# Side-chain swaps in an antibody Fv against a Treponema nuclease domain

The target is a PD-(D/E)XK nuclease domain-containing protein from Treponema, possibly a single domain of it: MDCIVQTETAVYIFEFKLGAKGSPDEAIAQIKEKNYAGKYASCGKPIMLIGASFDERKRTIKEWKAVGI

The starting binder is an antibody Fv: VH: EVQLLESGGGVVQPGGSLRLSCAASGFTFILAFMNWVRQAPGRGLEWVSAIYALVGKTYYADSVKGRFTISRDNSKNTLYLQMNSLRAEDTAVYYCAKDILVYYGTTIDFIIAYWGQGTLVTVSS VL: DIVMTQSPLSLPVTPGEPASISCRSSQSLLGDYGKNYLDWYLQKPGQSPQLLIYLASNRASGVPDRFSGSGSGTDFTLKISRVEAEDVGVYYCMQGYEIPDTFGQGTRLEIK

Structure prediction before any mutation:
């Protein structure tokens, strides 16, 4: 599950993994593998990749990580 | 400041439809967890539905599944509740509500914190 | 669904006196890292609900320190150390442990 948020100062690319199906590192690896950032490469803003593990049952992010590129 | 303003309530016959709107401001709407919560006249609170903007997931109470659809329009900063096949027990004030985020190390909990003023839906024959 | 049970349902109090409201859940609300997913709301007459206490014991922004929450697992308490006239309304506990979120029946606090 990916979501892209472009603000005036940065582009944030999120990948969420549900339940126990994956880690933040796996989420970030998927963002890179699928090249979700490619169409924003020339926008002149920093790009932040955010991987998160979401617990659907408790409406909680169990773990997250952010990486700049 | 966070502001939430519901509209679209009214009187409708059983089996009818209404669409509620919640105009939102004072926060980054696409990042927000948003809810609908209702309160029947003289009764307690009942959570109805939520939309997790970043996860792209929607959730519904069993009492409304298949009849209600939560959605949003990020270009208008507006949350919606499409209510179909309305029944007398759906009569209530409907509140739009926004979560706050509470951080504990690497975890984030979402807590219902901001509420609009509500809009009254009356289902009456 | 988790059933939330409040007591008392009606609470007449004398101004300046303490008040205590109990909330019990049908299953434990204790999650990871010792967190209890129990929140308290106040609905004053004619108003929308407002958050008072989150995660059992944390006061929301702007809530006076005469309000405190405690408890763990299945049994939770909201205390008001000295009731003031502005505290009148209906108090609800809510569990956020699992979807669907569920509320207690409410406790109506009134000045007697």
């Amino acid at each position: 599950m990916d979501c892209i948020v472009q603000t005036e100062t940065a582009v944030y690319i999120f990948e969420f993994k549900l339940g126990a199906k994956g880690s933040p590192d796996e989420a970030i690896a998927q963002i890179k593998e699928k090249n979700y950032a490619g169409k924003y490469a020339s926008c002149g803003k920093p790009i932040m990749l955010i991987g998160a593990s979401f617990d659907e049952r408790k409406r909680t992010i169990k773990e997250w990580k952010a990486v700049g590129i | 400041e966070v502001q939430l303003l519901e509209s679209g309530g009214g009187v409708v016959q059983p089996g009818g439809s209404l669409r509620l709107s919640c105009a939102a401001s004072g926060f980054t709407f696409i990042l927000a967890f948003m809810n609908w919560v209702r309160q029947a006249p003289g009764r307690g609170l009942e959570w109805v539905s939520a939309i997790y903007a970043l996860v792209g997931k929607t959730y519904y109470a069993d009492s409304v599944k298949g009849r209600f659809t939560i959605s949003r329009d990020n270009s208008k900063n507006t949350l919606y509740l499409q209510m179909n096949s309305l029944r007398a027990e759906d009569t209530a004030v409907y509140y739009c509500a926004k979560d706050i985020l509470v951080y504990y190390g690497t975890t984030i909990d979402f807590i219902i914190a901001y509420w609009g003023q509500g809009t009254l839906v009356t289902v009456s024959s | 669904d988790i059933v939330m049970t409040q007591s008392p349902l009606s609470l007449p109090v004398t101004p300046g006196e303490p008040a205590s409201i109990s909330c019990r859940s049908s299953q434990s609300l204790l999650g990871d890292y010792g967190k209890n997913y129990l929140d308290w709301y106040l609905q004053k007459p004619g108003q929308s609900p407002q958050l008072l206490i989150y995660l059992a014991s944390n006061r929301a922004s702007g809530v006076p320190d005469r309000f405190s929450g405690s408890g763990s697992g299945t049994d939770f308490t909201l205390k008001i150390s000295r009731v003031e006239a502005e505290d009148v309304g209906v108090y609800y506990c809510m569990q956020g442990y699992e979807i669907p979120d569920t509320f207690g029946q409410g406790t109506r606090l009134e000045i007697k």

The site lies mainly on β-strands. Target residues Cys3, Val5, Phe14, Phe16 and Phe54 form a hydrophobic patch facing CDR-H1 and CDR-H2. The strand from Arg59 to Trp64 pairs with CDR-H3, and the charged loop just before it meets CDR-H2 and CDR-L3.

All structures and outcomes are computed, not measured by experiment. Binder residues carry the prefix VH or VL, target residues carry none, and numbering is sequential along each chain. Each round modifies the template, the best design up to that point, and is compared with it.

## CDR-H2 and the strand contacts

In round 1, the VH Leu54→Ile + VL Asp101→Leu variant is predicted to bind the target worse. In the template, VH Leu54 packs against Cys3, Phe14 and Phe16, and VL Asp101 forms a salt bridge with Arg59. The variant yields no reliable pose. Leucine cannot pair with arginine's charge, and β-branched isoleucine may fit the patch differently, but the two effects cannot be separated. Neither swap is kept.

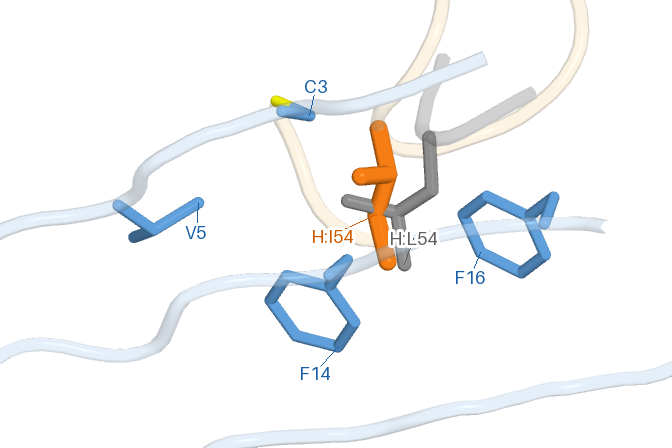
VH Leu54→Ile beside Cys3, Val5, Phe14 and Phe16, with the old side chain in gray, the new one in orange and target residues in blue. In every panel, a dashed line is a polar contact in that particular model; the text follows the consensus of the predictions, so the two can differ.

In round 2, predicted binding after VH Ile108→Leu + VL Glu98→Ser remains comparable. VH Ile108 hydrogen-bonds to Ile61, backbone to backbone, and packs against Ile61 and Trp64, while VL Glu98 only grazes Arg57. The variant's placement is too uncertain for contacts to explain the result, and the template is unchanged.

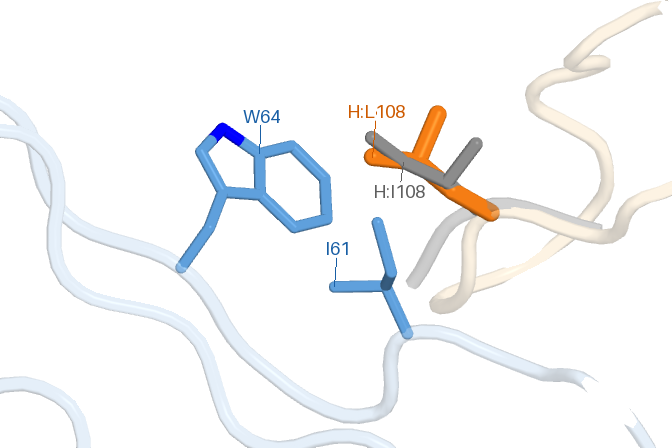
VH Ile108→Leu beside Ile61 and Trp64.

Round 3 introduces VH Tyr52→Phe, which outperforms the template in predicted binding. The tyrosine packs against Phe54 and Arg59 and hydrogen-bonds to the latter. Phenylalanine keeps the Phe54 contact and releases Arg59, while VH Phe33 gains packing on Arg59 and VH Lys57 on Glu56. The hydroxyl seems dispensable, perhaps because Arg59 has other polar partners. The variant becomes the template.

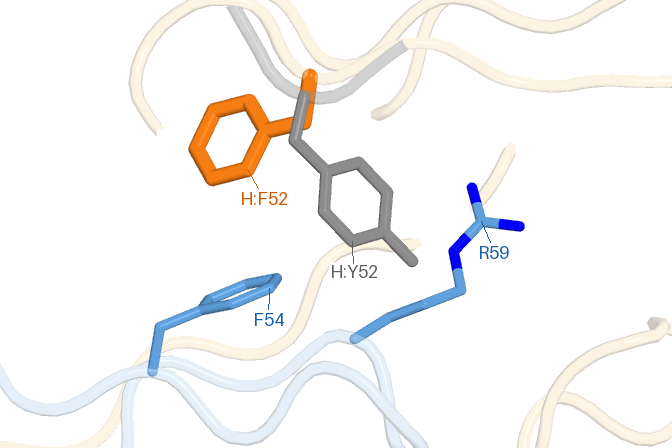
VH Tyr52→Phe beside Phe54 and Arg59.

In round 4, VH Leu54→Pro appears to boost predicted binding. Leucine reaches Cys3, Phe14 and Phe16, whereas proline touches only Phe16. However, VH Thr28 and VH Leu31 now pack against Val5, and VH Phe33 gains contact with Phe54. A compact residue that restricts the backbone may let the neighboring CDR-H1 settle onto the patch. The proline is carried forward.

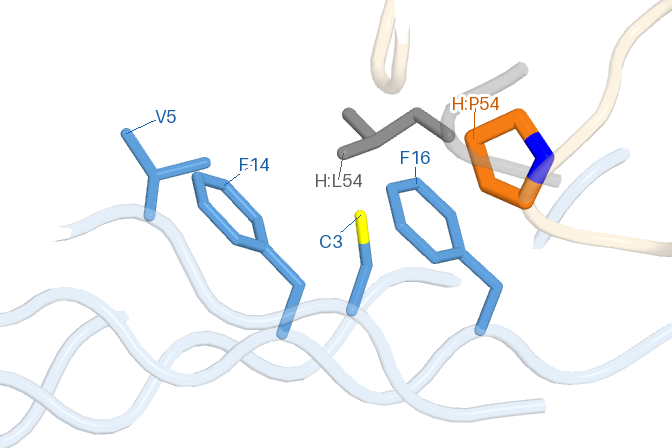
VH Leu54→Pro beside Cys3, Val5, Phe14 and Phe16.

## CDR-H3 along Arg59 to Ile61

In round 5, the predicted effect of VH Phe110→Leu on binding is strongly negative. The phenylalanine packs along Arg59, Thr60 and Ile61 and forms a backbone hydrogen bond with Arg59. Leucine retains that bond but packs against Phe54 and Arg59, leaving Thr60 and Ile61. VH Phe52 shifts from Phe16 to Arg59, which also gains packing from VL Asp101 and loses it from VH Phe33. A smaller, branched side chain probably cannot cover the strand as the flat ring does, and the swap is dropped.

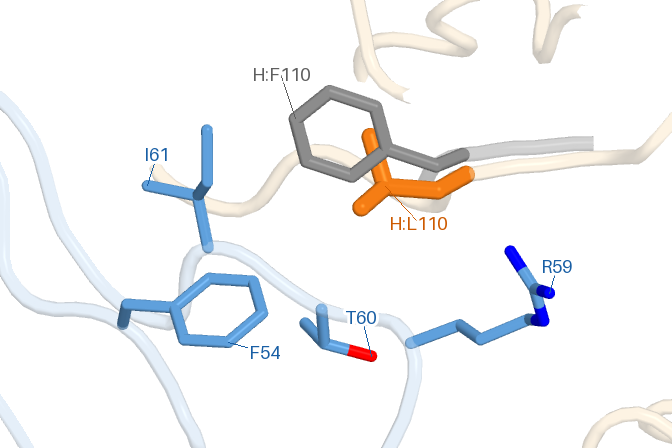
VH Phe110→Leu beside Phe54, Arg59, Thr60 and Ile61.

In round 6, the VH Phe110→Trp variant is predicted to bind far worse. It produces no dependable model, so the fate of the contacts with Arg59, Thr60 and Ile61 is unknown. The indole may be too bulky, which, together with the leucine result, suggests a space closely matched to a phenyl ring. VH Phe110 stays.

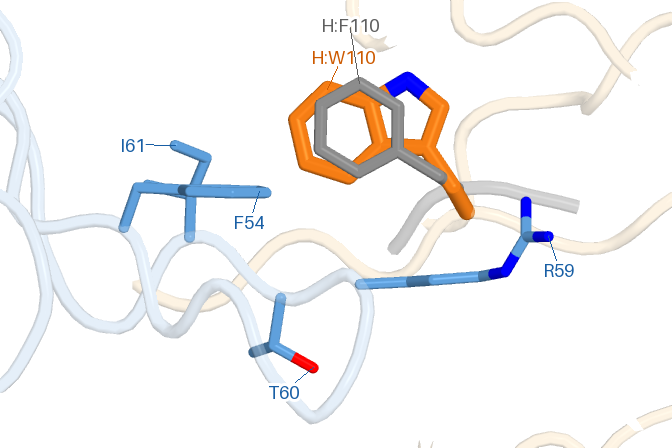
VH Phe110→Trp beside Phe54, Arg59, Thr60 and Ile61.

## CDR-H1 and CDR-L3

In round 7, predicted binding after VH Leu31→Glu deteriorates. Leucine lies against Cys3, Val5 and Phe14, while glutamate makes no stable contact with the target. VH Thr28 loses Val5 and VH Ile30 loses Cys3, although VH Phe29 picks up Val5. The likely cause is that a carboxylate is costly to bury against nonpolar residues that offer no countercharge. The leucine is retained.

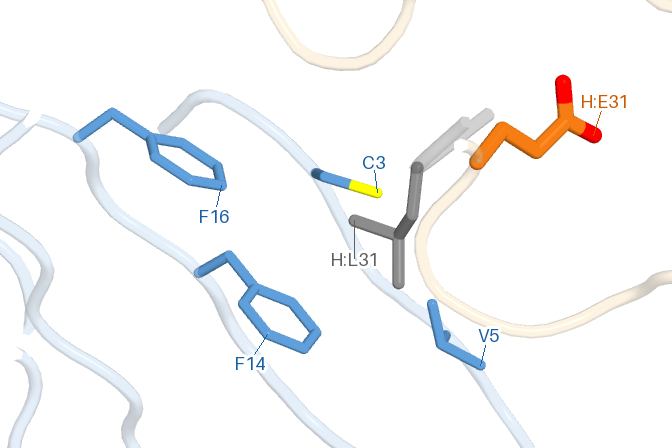
VH Leu31→Glu beside Cys3, Val5, Phe14 and Phe16.

Round 8 introduces VH Thr28→Ile + VL Ile99→Ala, which outperforms the template in predicted binding. VH Ile28 packs against Val5 as threonine did, but with a wholly nonpolar side chain. VL Ile99 had a backbone hydrogen bond with Arg57, whereas alanine only brushes Arg59.

Elsewhere, packing appears between VH Phe52 and Ile61, VH Lys57 and Phe54, and VH Tyr59 and Arg59. Polar links disappear: Arg59 loses its hydrogen bond with VH Asn35 and its salt bridge with VH Asp99, and Thr60 loses its hydrogen bond with VH Asp109. Closer CDR-H2 packing may outweigh these losses. Neither swap can be credited alone, and both enter the template.

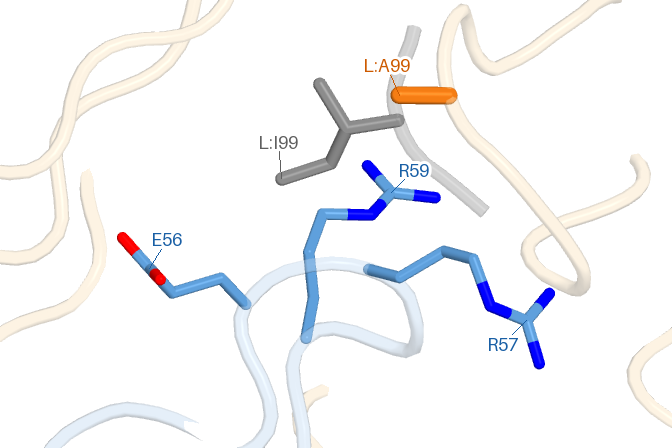
VL Ile99→Ala beside Glu56, Arg57 and Arg59.

In round 9, VL Ala99→Phe appears to compromise predicted binding. The ring packs against Arg57, Lys58 and Arg59, far more than alanine reaches, and the polar links from VH Asn35, VH Asp99 and VH Asp109 return. Yet VH Lys57 stops packing against Phe54 and Glu56, and VH Tyr59 against Arg59. Bulk at this position plausibly holds the target loop away from CDR-H2. The alanine stays.

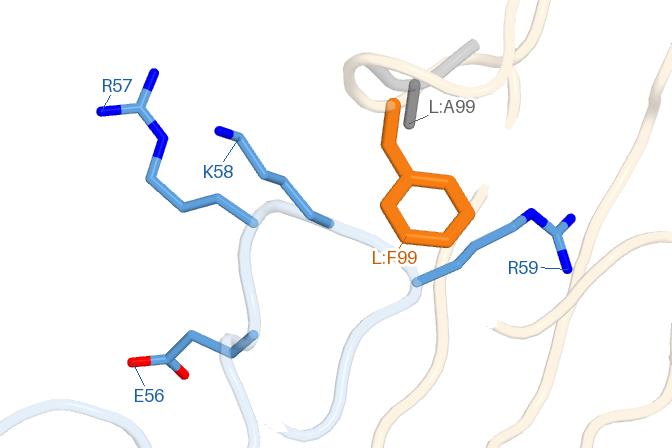
VL Ala99→Phe beside Glu56, Arg57, Lys58 and Arg59.

## The hydrophobic patch and its borders

In round 10, the predicted effect of VH Phe52→Tyr on binding is neutral. Phenylalanine contacts Phe16, Phe54 and Ile61. Tyrosine keeps Phe54 and Ile61 but does not recover its original hydrogen bond to Arg59. The advantage of phenylalanine in round 3 thus seems to depend on the surrounding residues, and either ring serves here. The template keeps phenylalanine.

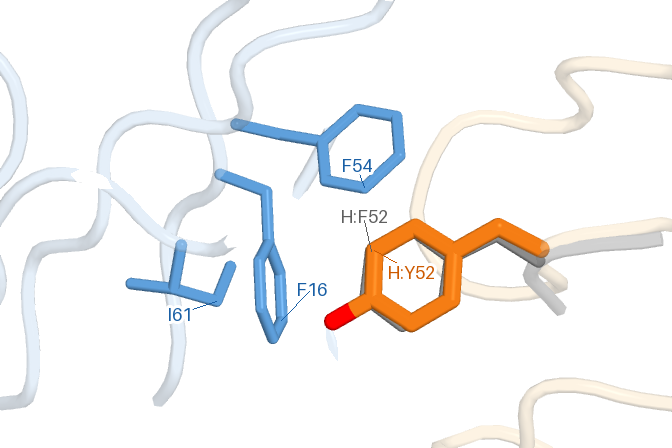
VH Phe52→Tyr beside Phe16, Phe54 and Ile61.

In round 11, the VH Gly105→Lys + VL Asp101→Glu variant is predicted to bind worse. The lysine, like the glycine, makes only marginal contact with Trp64. Glutamate preserves the salt bridge with Arg59 and adds packing against it, but VH Phe52 loses Ile61 and VH Lys57 loses Phe54. The longer acid may shift the target, or losing glycine may strain CDR-H3; the pair leaves this unresolved. Both swaps are dropped.

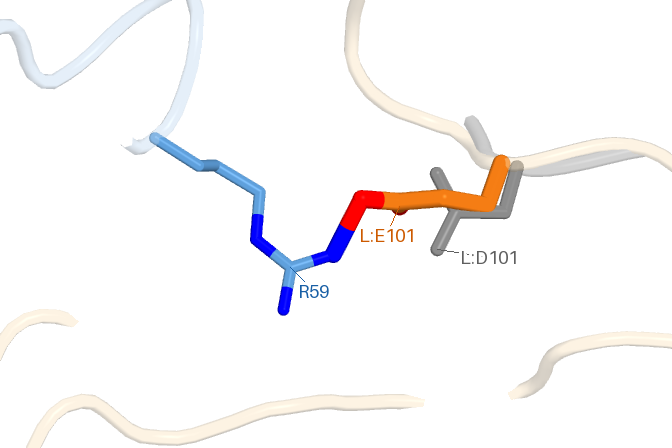
VL Asp101→Glu beside Arg59.

In round 12, predicted binding after VH Phe52→Leu deteriorates sharply. The ring in the template spans Phe16, Phe54 and Ile61, and the leucine variant cannot be placed with confidence. Since tyrosine is tolerated, the position probably needs a broad aromatic face rather than hydrophobicity alone. The swap is not kept.

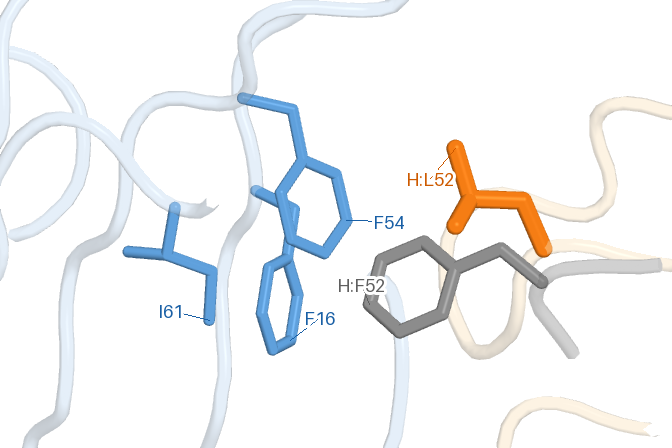
VH Phe52→Leu beside Phe16, Phe54 and Ile61.

Round 13 introduces VH Ile28→Pro, which matches the template in predicted binding. Both residues pack against Val5, suggesting that this edge of the patch accepts a modest nonpolar contact of either shape. Isoleucine remains in the template.

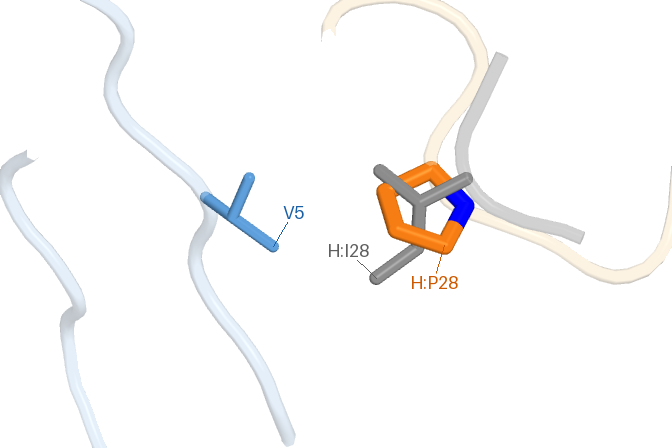
VH Ile28→Pro beside Val5.

In round 14, VH Tyr103→Met appears to be neutral for predicted binding. Tyrosine hardly reaches Trp64, while the flexible methionine packs against it. The added contact brings no clear benefit, possibly because it lies at the periphery, and the template is unchanged.

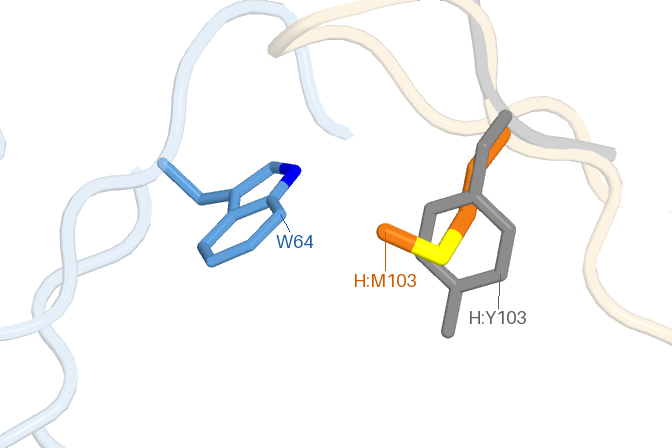
VH Tyr103→Met beside Trp64.

In round 15, the predicted effect of VH Pro54→Leu on binding is negative. Leucine again reaches Cys3 and Phe14 as well as Phe16, but VH Ile28 loses Val5, and both VH Leu31 and VH Phe52 lose Phe16. This mirrors round 4 and supports the inference that leucine makes its own contacts at its neighbors' expense. The proline stays.

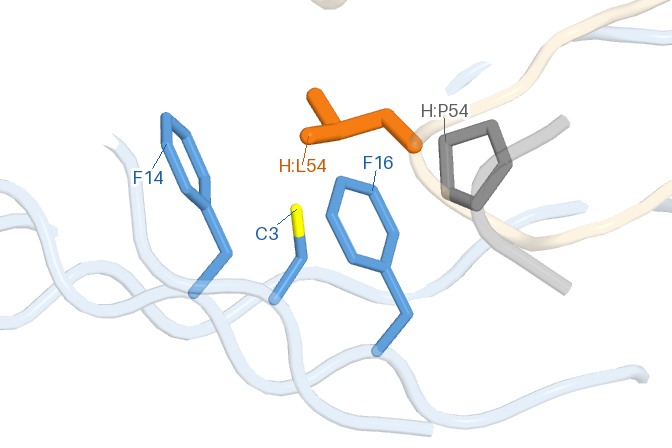
VH Pro54→Leu beside Cys3, Phe14 and Phe16.

In round 16, the VH Lys57→Leu + VL Ala99→Phe variant is predicted to bind worse. Leucine retains the lysine's packing against Phe54 and Glu56 but cannot form its salt bridge with Glu56. VL Phe99 again covers Arg57, Lys58 and Arg59, and the polar links seen in round 9 reappear. Meanwhile VH Phe52 loses Ile61, VH Tyr59 loses Arg59 and VH Phe110 loses Thr60. Because VL Phe99 is unfavorable by itself, the cost of removing the salt bridge is unknown. Neither swap is kept.

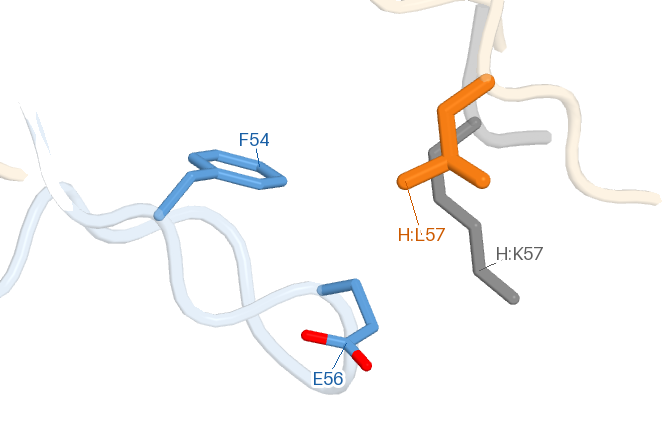
VH Lys57→Leu beside Phe54 and Glu56.

## The resulting complex

The best design is the template from round 8, carrying VH Thr28→Ile + VH Tyr52→Phe + VH Leu54→Pro + VL Ile99→Ala: VH: EVQLLESGGGVVQPGGSLRLSCAASGFIFILAFMNWVRQAPGRGLEWVSAIFAPVGKTYYADSVKGRFTISRDNSKNTLYLQMNSLRAEDTAVYYCAKDILVYYGTTIDFIIAYWGQGTLVTVSS VL: DIVMTQSPLSLPVTPGEPASISCRSSQSLLGDYGKNYLDWYLQKPGQSPQLLIYLASNRASGVPDRFSGSGSGTDFTLKISRVEAEDVGVYYCMQGYEAPDTFGQGTRLEIK

It is predicted to bind far better than the starting Fv, and its modelled interface is of moderate confidence.

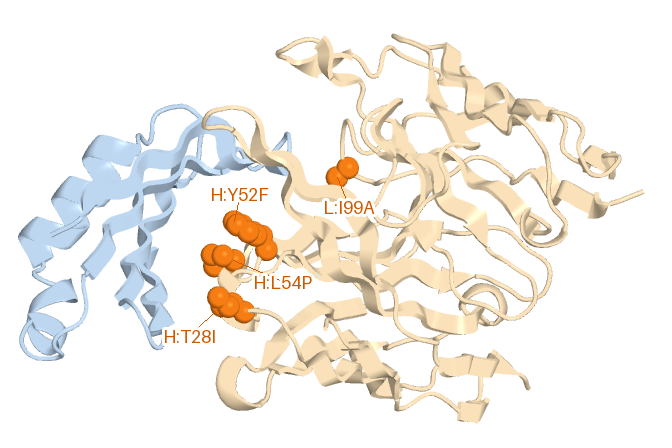
The whole final complex, with the target in pale blue, the binder in pale orange and the side chains that differ from the start as orange spheres.

## What the target favors

On the hydrophobic patch, the predictions favor nonpolar side chains that leave room for one another. These are leucine at VH 31, a phenylalanine or tyrosine ring at VH 52, compact proline at VH 54, and isoleucine or proline at VH 28. VH Phe33 and VH Val55, both untested, complete the cover.

Along the Arg59 to Trp64 strand, they favor phenylalanine at VH 110, over Thr60 and Ile61. In the final model, VH Ile108 and VH Thr106 pair through the backbone with Ile61 and Trp64, respectively. At the charged loop, alanine is preferred to phenylalanine at VL 99. Salt bridges join VL Asp101 to Arg59, VH Lys57 to Glu56 and VL Asp32 to Lys58, although no round isolates their contributions.

The predictions argue against an acid at VH 31, leucine at VH 52 or VH 54, leucine or tryptophan at VH 110, and a bulky ring at VL 99. More generally, they disfavor swaps that add contacts at one position while loosening the packing of CDR-H1 and CDR-H2 against the target.